Antibody Fv variants against a bacterial thioesterase domain-containing protein

The starting design is an antibody Fv with no reliably predicted position on its target, a bacterial thioesterase domain-containing protein. All structures and outcomes here come from computation, and none is measured.

Target sequence: MYSQAPINRFFQPKLSVSKGFAELTIEIRNDFHHAAGAAHGAVYFKAVDDAAFFAANSLEPDFFVLTSSITIFFLRPIQSGTLIAKGKVVQNSKTLIIAESNLFDNRGKEIGRGIGSFAKSKIRLTPEIGYFAPTNEQKEL

Starting design: VH: QVQLVQSGAEVKKPGASVKVSCKAFGYTFTNSLIHWVRQAPGQGLEWVGLIIPDFGITNYAQKFQGRVTMTRDTSISTAYMELSRLRSDDTAVYYCARQNKDTPWLDIWGQGTMVTVSS VL: DIQMTQSPSSVSASVGDRVTIACRASESVSEVLNWYQQRPGKAPQLLIYAAEDLHSGVPSRFSGSGSGTDFTLTINSLQPEDFATYYCQQGSSFLLTFGGGTKLEIK

This is the structural model for those sequences.
Amino acid sequence: MYSQAPINRFFQPKLSVSKGFAELTIEIRNDFHHAAGAAHGAVYFKAVDDAAFFAANSLEPDFFVLTSSITIFFLRPIQSGTLIAKGKVVQNSKTLIIAESNLFDNRGKEIGRGIGSFAKSKIRLTPEIGYFAPTNEQKEL
Amino acid sequence: QVQLVQSGAEVKKPGASVKVSCKAFGYTFTNSLIHWVRQAPGQGLEWVGLIIPDFGITNYAQKFQGRVTMTRDTSISTAYMELSRLRSDDTAVYYCARQNKDTPWLDIWGQGTMVTVSS
Amino acid sequence: DIQMTQSPSSVSASVGDRVTIACRASESVSEVLNWYQQRPGKAPQLLIYAAEDLHSGVPSRFSGSGSGTDFTLTINSLQPEDFATYYCQQGSSFLLTFGGGTKLEIK
């Protein structure tokens, strides 16, 4: 379950997903700050990656998608309040899904954005082959 | 200084392909995105697509999906746009333009490449 | 796609006049609205970014305002070099869109 993953106990994100879209919120805490007193870029990455990934994965119900790459832009700092990430698929091709994600503070100011590519996988994980990871190594479909 | 220099004008027949180059000078090529924007004679600006040079991630306007391919060669700081199955309404000036990773705007533009498609 | 509507499509004005150009987005683009100037036969040049911030080297007679869906570019005391075509552009998505342009002509 998403909320039960150890990393998500730290970030405490709230996620909603619909076809080709995802929204994620994270409440910014002081233990997210870097030395200059604003949220660390790791929080931006978490939010951008999850929103884009779940938007892309919403289009592949039977198989895992694999993050191939993601590029992140840091536009404004955020010190406190709610970080809101909105992910959407912008391209769905035979072998790749491209998704973008926009990050906002609670005033509606854009604080970051990202764009990523997500490879369509043909591998399903099964308990009987001993996998404990949510994804299998797959280069291309 | 910081600039984008494009390849020269091209004249093509319908059905052919064209490949336009855009060489970057004066900045770290992989710290930016390259957008391609075209302008038909007497018309406005039309976005064609983008490439992120770091990993070659591309995104194309729906109108060009399936006909355009954007690539790059990071060793020579050069982006490319190839448009296939040309038709007369592809006649335009094609610009490359830079978006720095820290900004959501196009701050440096190439000089433009005229592509003429005529039979 | 986010559609950008620019008005007017052209305007005639004299040196020294004040001109205002409007740009409307089909949905909110927050503050991510940029303005470009294009002289005949030349590439566009960035004029204003983030709705109201002047790009380096742009004279203070240019100003921008707005947020969300409605934006304006104002040129105070027109100079001869200001007769050009002006484009707005939204950058809230990586899928960029431009307004149709406003041609500013000498009267």
């Amino acid at each position: 379950m998403y909320s039960q993953a150890p990393i998500n106990r730290f970030f405490q994100p709230k996620l909603s997903v619909s076809k080709g879209f995802a929204e994620l919120t994270i409440e910014i805490r002081n233990d997210f700050h870097h030395a200059a007193g604003a949220a660390h870029g790791a929080v931006y990455f978490k939010a951008v990656d999850d929103a884009a990934f779940f938007a892309a994965n919403s289009l592949e119900p039977d198989f895992f998608v694999l993050t191939s790459s993601i590029t992140i832009f840091f536009l404004r700092p955020i010190q406190s309040g709610t970080l809101i990430a909105k992910g959407k698929v912008v391209q769905n091709s035979k072998t790749l899904i491209i998704a973008e994600s926009n990050l906002f503070d609670n005033r509606g100011k854009e604080i970051g954005r990202g764009i990523g590519s997500f490879a369509k996988s043909k591998i399903r994980l099964t308990p009987e082959i001993g996998y404990f990871a949510p994804t299998n190594e797959q280069k291309e479909l | 200084q910081v600039q984008l220099v494009q390849s020269g004008a091209e004249v093509k027949k319908p059905g052919a392909s064209v490949k336009v180059s855009c060489k970057a000078f004066g900045y770290t090529f992989t710290n930016s995105l390259i957008h391609w924007v075209r302008q038909a004679p007497g018309q406005g600006l039309e976005w064609v697509g983008l490439i992120i040079p770091d990993f070659g991630i591309t995104n194309y306007a729906q109108k060009f999906q399936g006909r355009v391919t954007m690539t790059r060669d990071t060793s020579i700081s050069t982006a490319y746009m190839e448009l296939s199955r040309l038709r007369s309404d592809d006649t335009a000036v094609y610009y490359c333009a830079r978006q720095n990773k820290d900004t959501p705007w196009l701050d440096i533009w190439g000089q433009g490449t005229m592509v003429t498609v005529s039979s | 796609d986010i559609q950008m509507t620019q008005s007017p499509s052209s305007v005639s004005a004299s040196v020294g006049d004040r001109v205002t150009i409007a740009c409307r987005a089909s949905e909110s683009v927050s503050e991510v609205l940029n303005w470009y100037q294009q002289r005949p036969g030349k590439a566009p040049q960035l004029l204003i970014y983030a709705a109201e911030d002047l790009h380096s080297g742009v004279p203070s007679r240019f100003s921008g305002s707005g947020s969300g869906t409605d934006f304006t570019l104002t040129i105070n005391s027109l100079q001869p070099e200001d007769f050009a075509t002006y484009y707005c552009q939204q950058g809230s998505s990586f899928l960029l869109t431009f307004g149709g342009g406003t041609k500013l002509e000498i009267k």

Binder residues are marked HC (heavy chain) or LC (light chain) and numbered sequentially along each chain. Each mutant is compared with the parent sequence, meaning the best design up to that point.

1. HC F55Y leaves predicted affinity about the same. The tyrosine, in CDR-H2, rests against target S69, but the parent sequence offers no dependable pose for comparison. The added hydroxyl brings no evident benefit, and phenylalanine stays.

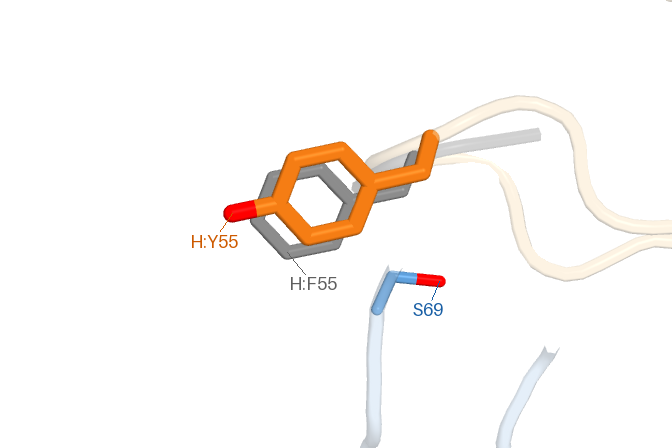
HC F55Y beside target S69, with the old side chain in gray, the new one in orange and the target in blue. Dashes in these pictures mark polar contacts in a single prediction; the discussion ignores those that don't recur across predictions.

2. LC F94R is predicted to bind worse. The replacement trades an aromatic ring in CDR-L3 for a flexible, positively charged side chain. Neither design settles on the target, so contacts cannot explain the loss. The parent sequence is unchanged.

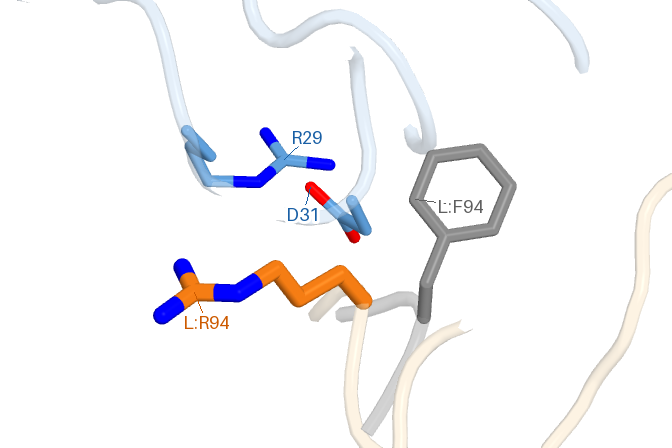
LC F94R with target R29 and D31, the old binder overlaid on the new pose.

3. LC S92L is predicted to bind better. The Fv now has a defined pose, in which this CDR-L3 leucine lies against target N102 and F104 and its backbone hydrogen-bonds to N102. Leucine probably supplies nonpolar surface that serine cannot offer to the aromatic ring. This mutant becomes the parent sequence.

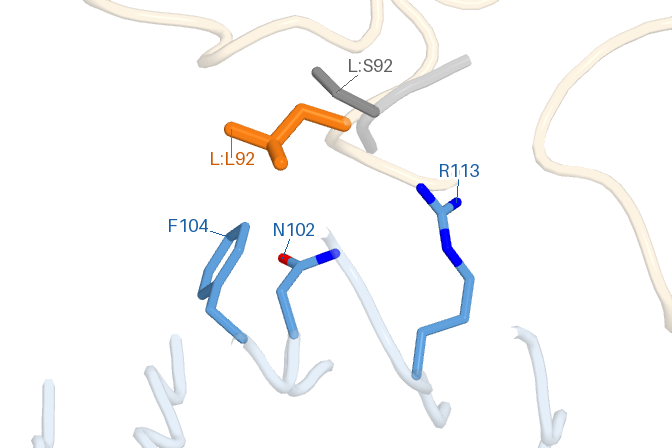
LC S92L with target N102, F104 and R113.

4. With LC E31R, predicted affinity falls sharply. The CDR-L1 glutamate forms salt bridges with target loop residues R76 and K109, and also packs against the lysine. Arginine would bring a positive charge to this positive patch, a likely reason the mutant cannot be placed reliably. Glutamate is kept.

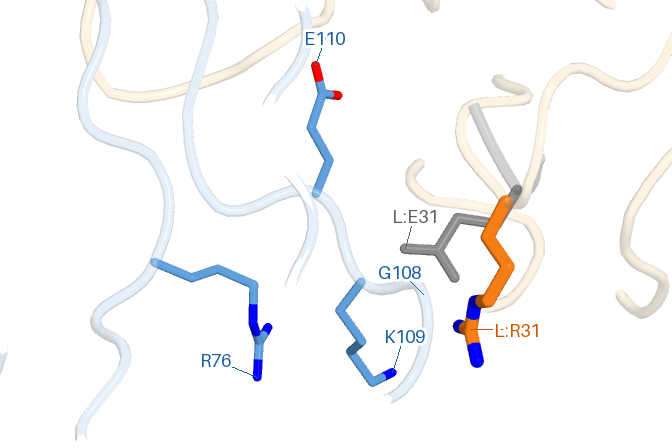
LC E31R with target R76, G108, K109 and E110.

5. LC L92F is predicted to bind far more weakly. Leucine fits against target N102 and F104, whereas phenylalanine leaves the pose uncertain. Hydrophobicity alone seems insufficient, and the larger, rigid ring may not fit where the branched chain does. Leucine stays.

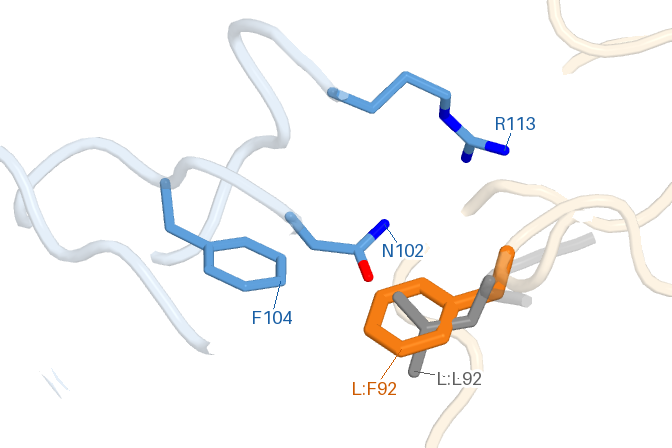
LC L92F with target N102, F104 and R113.

6. HC P104G is predicted to bind much more tightly. The CDR-H3 proline only grazes target R113, while glycine makes a backbone hydrogen bond to it. Removing the proline ring frees the backbone, which may let the loop settle against the target. Elsewhere, HC Q99 now meets target F73. LC E31 loses its salt bridge to target K109 and gains a hydrogen bond to the backbone of target E110, though close to that residue's like charge. The replacement is carried forward alongside LC S92L.

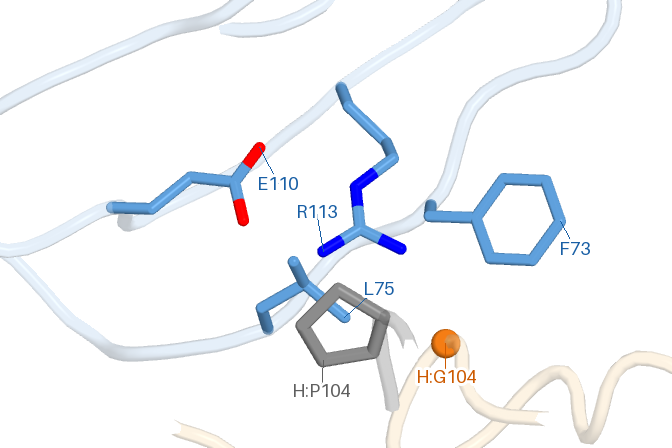
HC P104G with target F73, L75, E110 and R113.

7. LC E31W is predicted to bind far worse. In the parent sequence, the glutamate pairs with target R76, leans on K109 and hydrogen-bonds to the E110 backbone. Tryptophan gives no trustworthy pose and is dropped. Together with the arginine mutant, this suggests a need for negative charge, although both replacements also add bulk.

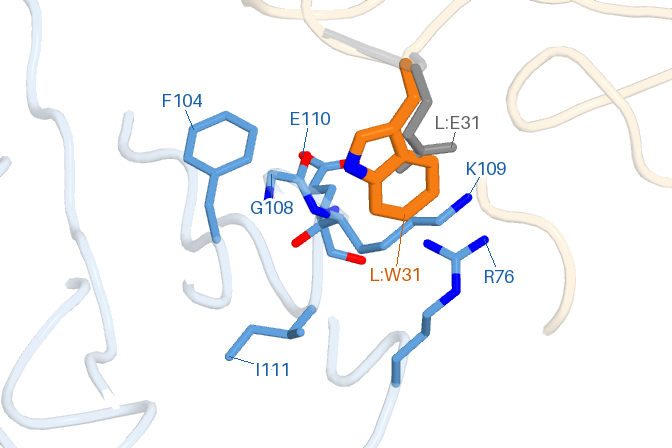
LC E31W overlaid on the earlier design's pose, with target residues including R76, K109 and E110.

8. Predicted affinity falls steeply with LC S93M. The CDR-L3 serine hydrogen-bonds to target E100, and with methionine the Fv has no clear placement. The longer side chain has no hydroxyl to offer the carboxylate and may also crowd the site. Serine remains.

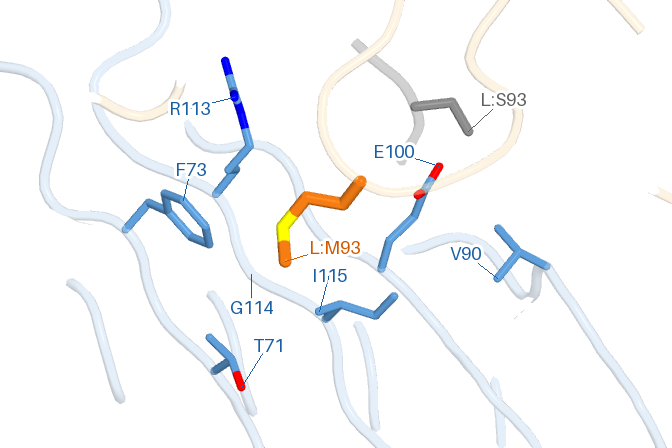
LC S93M overlaid on the earlier design's pose, with target residues including F73, V90 and E100.

9. LC L92Q is predicted to bind more weakly. Glutamine preserves the backbone hydrogen bond to target N102 but loses the packing against N102 and F104. LC E31 regains its salt bridge to target K109 and no longer sits near the charge of E110, yet this does not make up the difference. Leucine's side-chain packing therefore appears to matter in its own right, and leucine is retained.

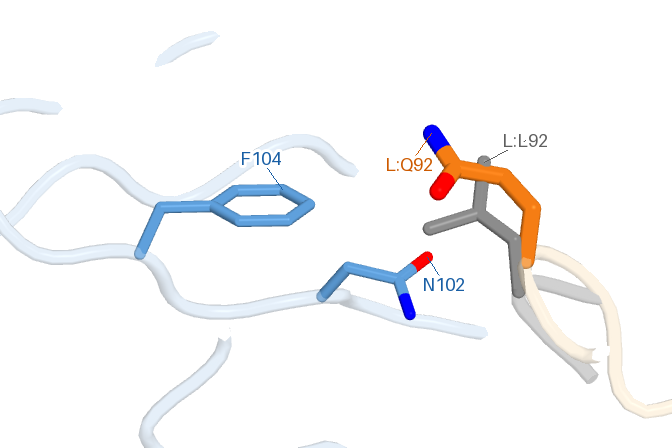
LC L92Q with target N102 and F104.

10. LC S93K is predicted to bind much worse. Lysine could in principle replace serine's hydrogen bond to target E100 with a salt bridge, but no reliable pose emerges. A complementary charge apparently does not help when it comes on so long a side chain. The parent sequence stands.

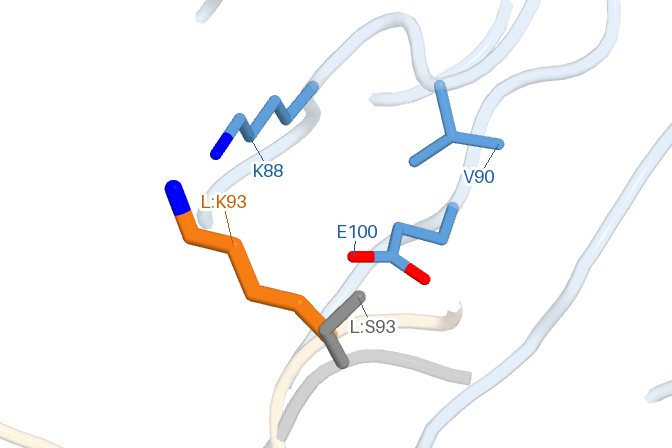
LC S93K overlaid on the earlier design's pose, with target K88, V90 and E100.

11. With HC T58L, predicted affinity falls a long way. The CDR-H2 threonine makes only glancing contact with target Q91 and I98, yet the leucine mutant lacks a settled pose. Such light contacts do not explain the loss, which might instead involve the shape of the loop. Threonine is kept.

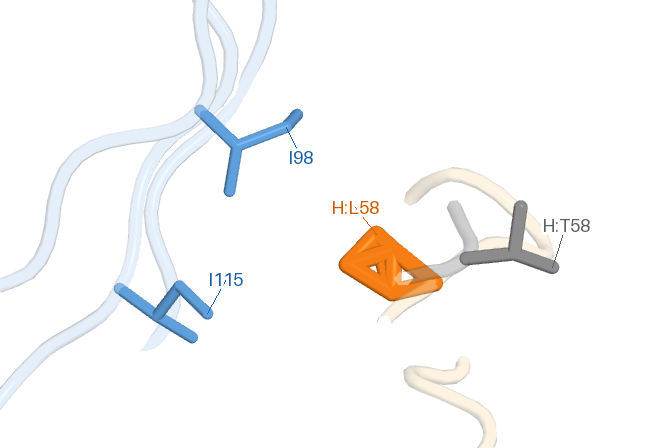
HC T58L with target I98 and I115.

12. LC S93N is predicted to bind far more weakly. Asparagine can donate a hydrogen bond, as serine does to target E100, but the mutant's placement is uncertain. Nonpolar, charged and neutral polar replacements have all fared badly here, and all are larger than serine, which points to limited room. Serine stays.

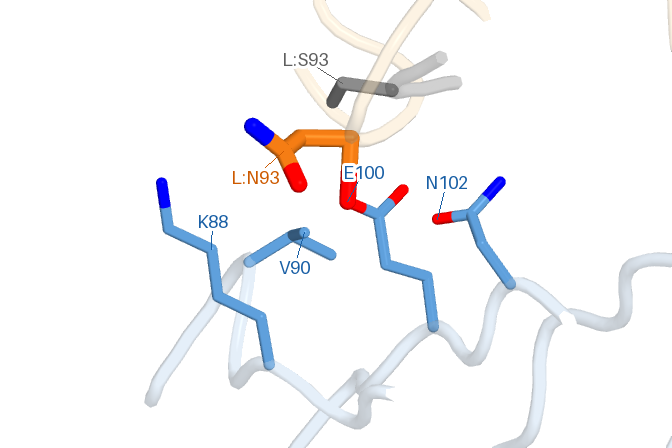
LC S93N with target K88, V90, E100 and N102.

13. LC F94Q is predicted to bind far worse. The phenylalanine nestles among target F73, E100, R113, G114 and I115, and its backbone hydrogen-bonds to E100. With glutamine, the pose is no longer dependable. A flexible polar side chain probably cannot cover this patch of strands as the ring does, which also fits the earlier arginine result. Phenylalanine remains.

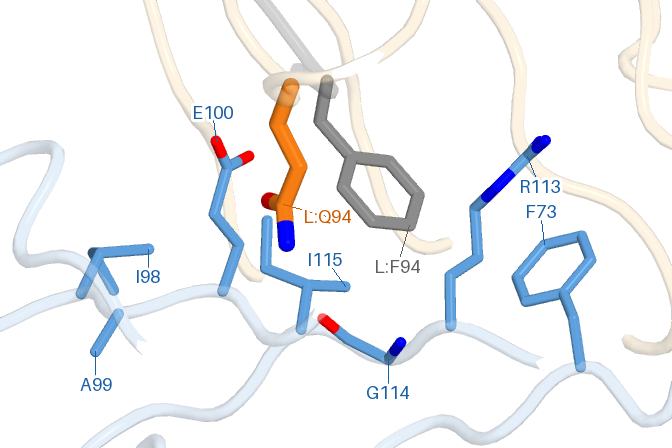
LC F94Q overlaid on the earlier design's pose, with target residues including F73, E100, R113, G114 and I115.

14. Predicted affinity falls greatly with LC S30L. The CDR-L1 serine just brushes target F104 and G108, and the leucine mutant finds no convincing position. These contacts say little about the cause, though a bulky side chain may not fit beside the target loop. The replacement is dropped.

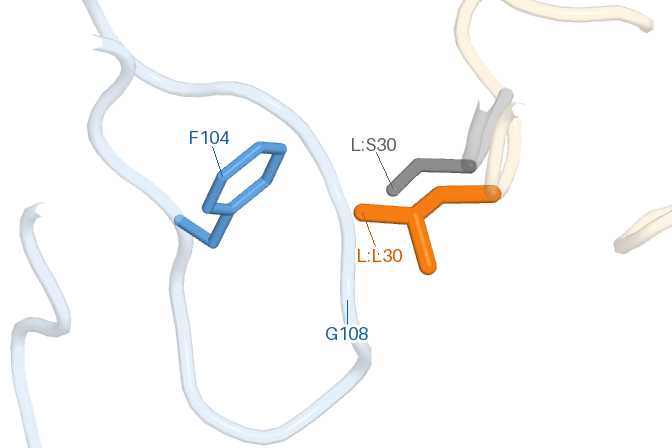
LC S30L with target F104 and G108.

15. HC N59M is predicted to bind more tightly. The CDR-H2 asparagine hydrogen-bonds to target Q91, while methionine gives up that bond and lies across target V90, I98 and I115. Covering these three aliphatic side chains with a flexible nonpolar one seems to be worth more than the polar contact. This mutant becomes the parent sequence.

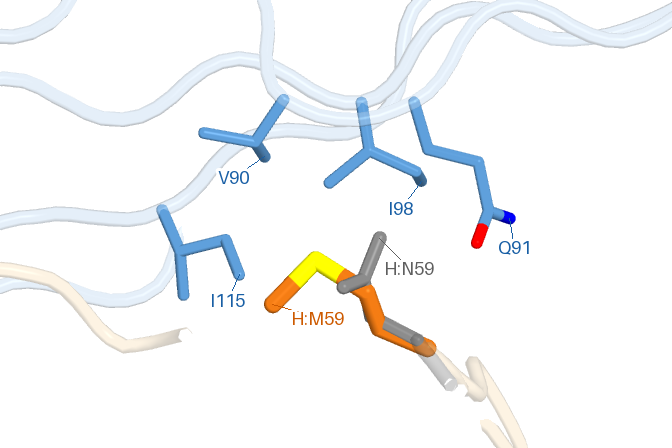
HC N59M with target V90, Q91, I98 and I115.

The best design of the series combines HC N59M/P104G with LC S92L. It is predicted to bind far better than the starting design, and its interface is modelled with confidence.

Final design: VH: QVQLVQSGAEVKKPGASVKVSCKAFGYTFTNSLIHWVRQAPGQGLEWVGLIIPDFGITMYAQKFQGRVTMTRDTSISTAYMELSRLRSDDTAVYYCARQNKDTGWLDIWGQGTMVTVSS VL: DIQMTQSPSSVSASVGDRVTIACRASESVSEVLNWYQQRPGKAPQLLIYAAEDLHSGVPSRFSGSGSGTDFTLTINSLQPEDFATYYCQQGLSFLLTFGGGTKLEIK

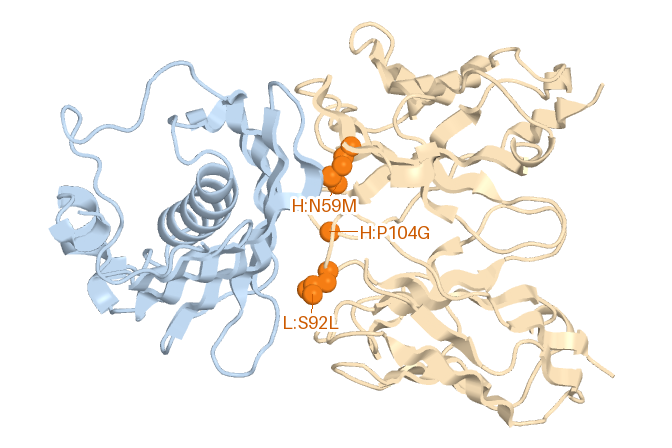
The final complex, with the target in pale blue, the binder in pale orange and the side chains that differ from the start as orange spheres.

Against this target, the predictions favor well-fitted nonpolar side chains over the strands. These are an aromatic ring at LC 94 against target F73 and I115, leucine at LC 92 against target N102 and F104, and methionine at HC 59 against target V90, I98 and I115. In the final model, HC L33, Q99 and K101 also contact target F73, though no mutant tests them. HC 55, beside target S69, accepts either phenylalanine or tyrosine.

Around this packing, the predictions favor glutamate at LC 31 for target R76, serine at LC 93 for target E100, and glycine at HC 104 for a backbone bond to target R113. Serine also suits LC 30, where it hydrogen-bonds to the backbone of target G108 in the final model.

The predictions disfavor positive charge or a bulky ring at LC 31, larger side chains at LC 93, long polar ones at LC 94, and phenylalanine or glutamine at LC 92. Light contact need not mean room for a hydrophobic group, since leucine at either LC 30 or HC 58 sharply lowers predicted affinity.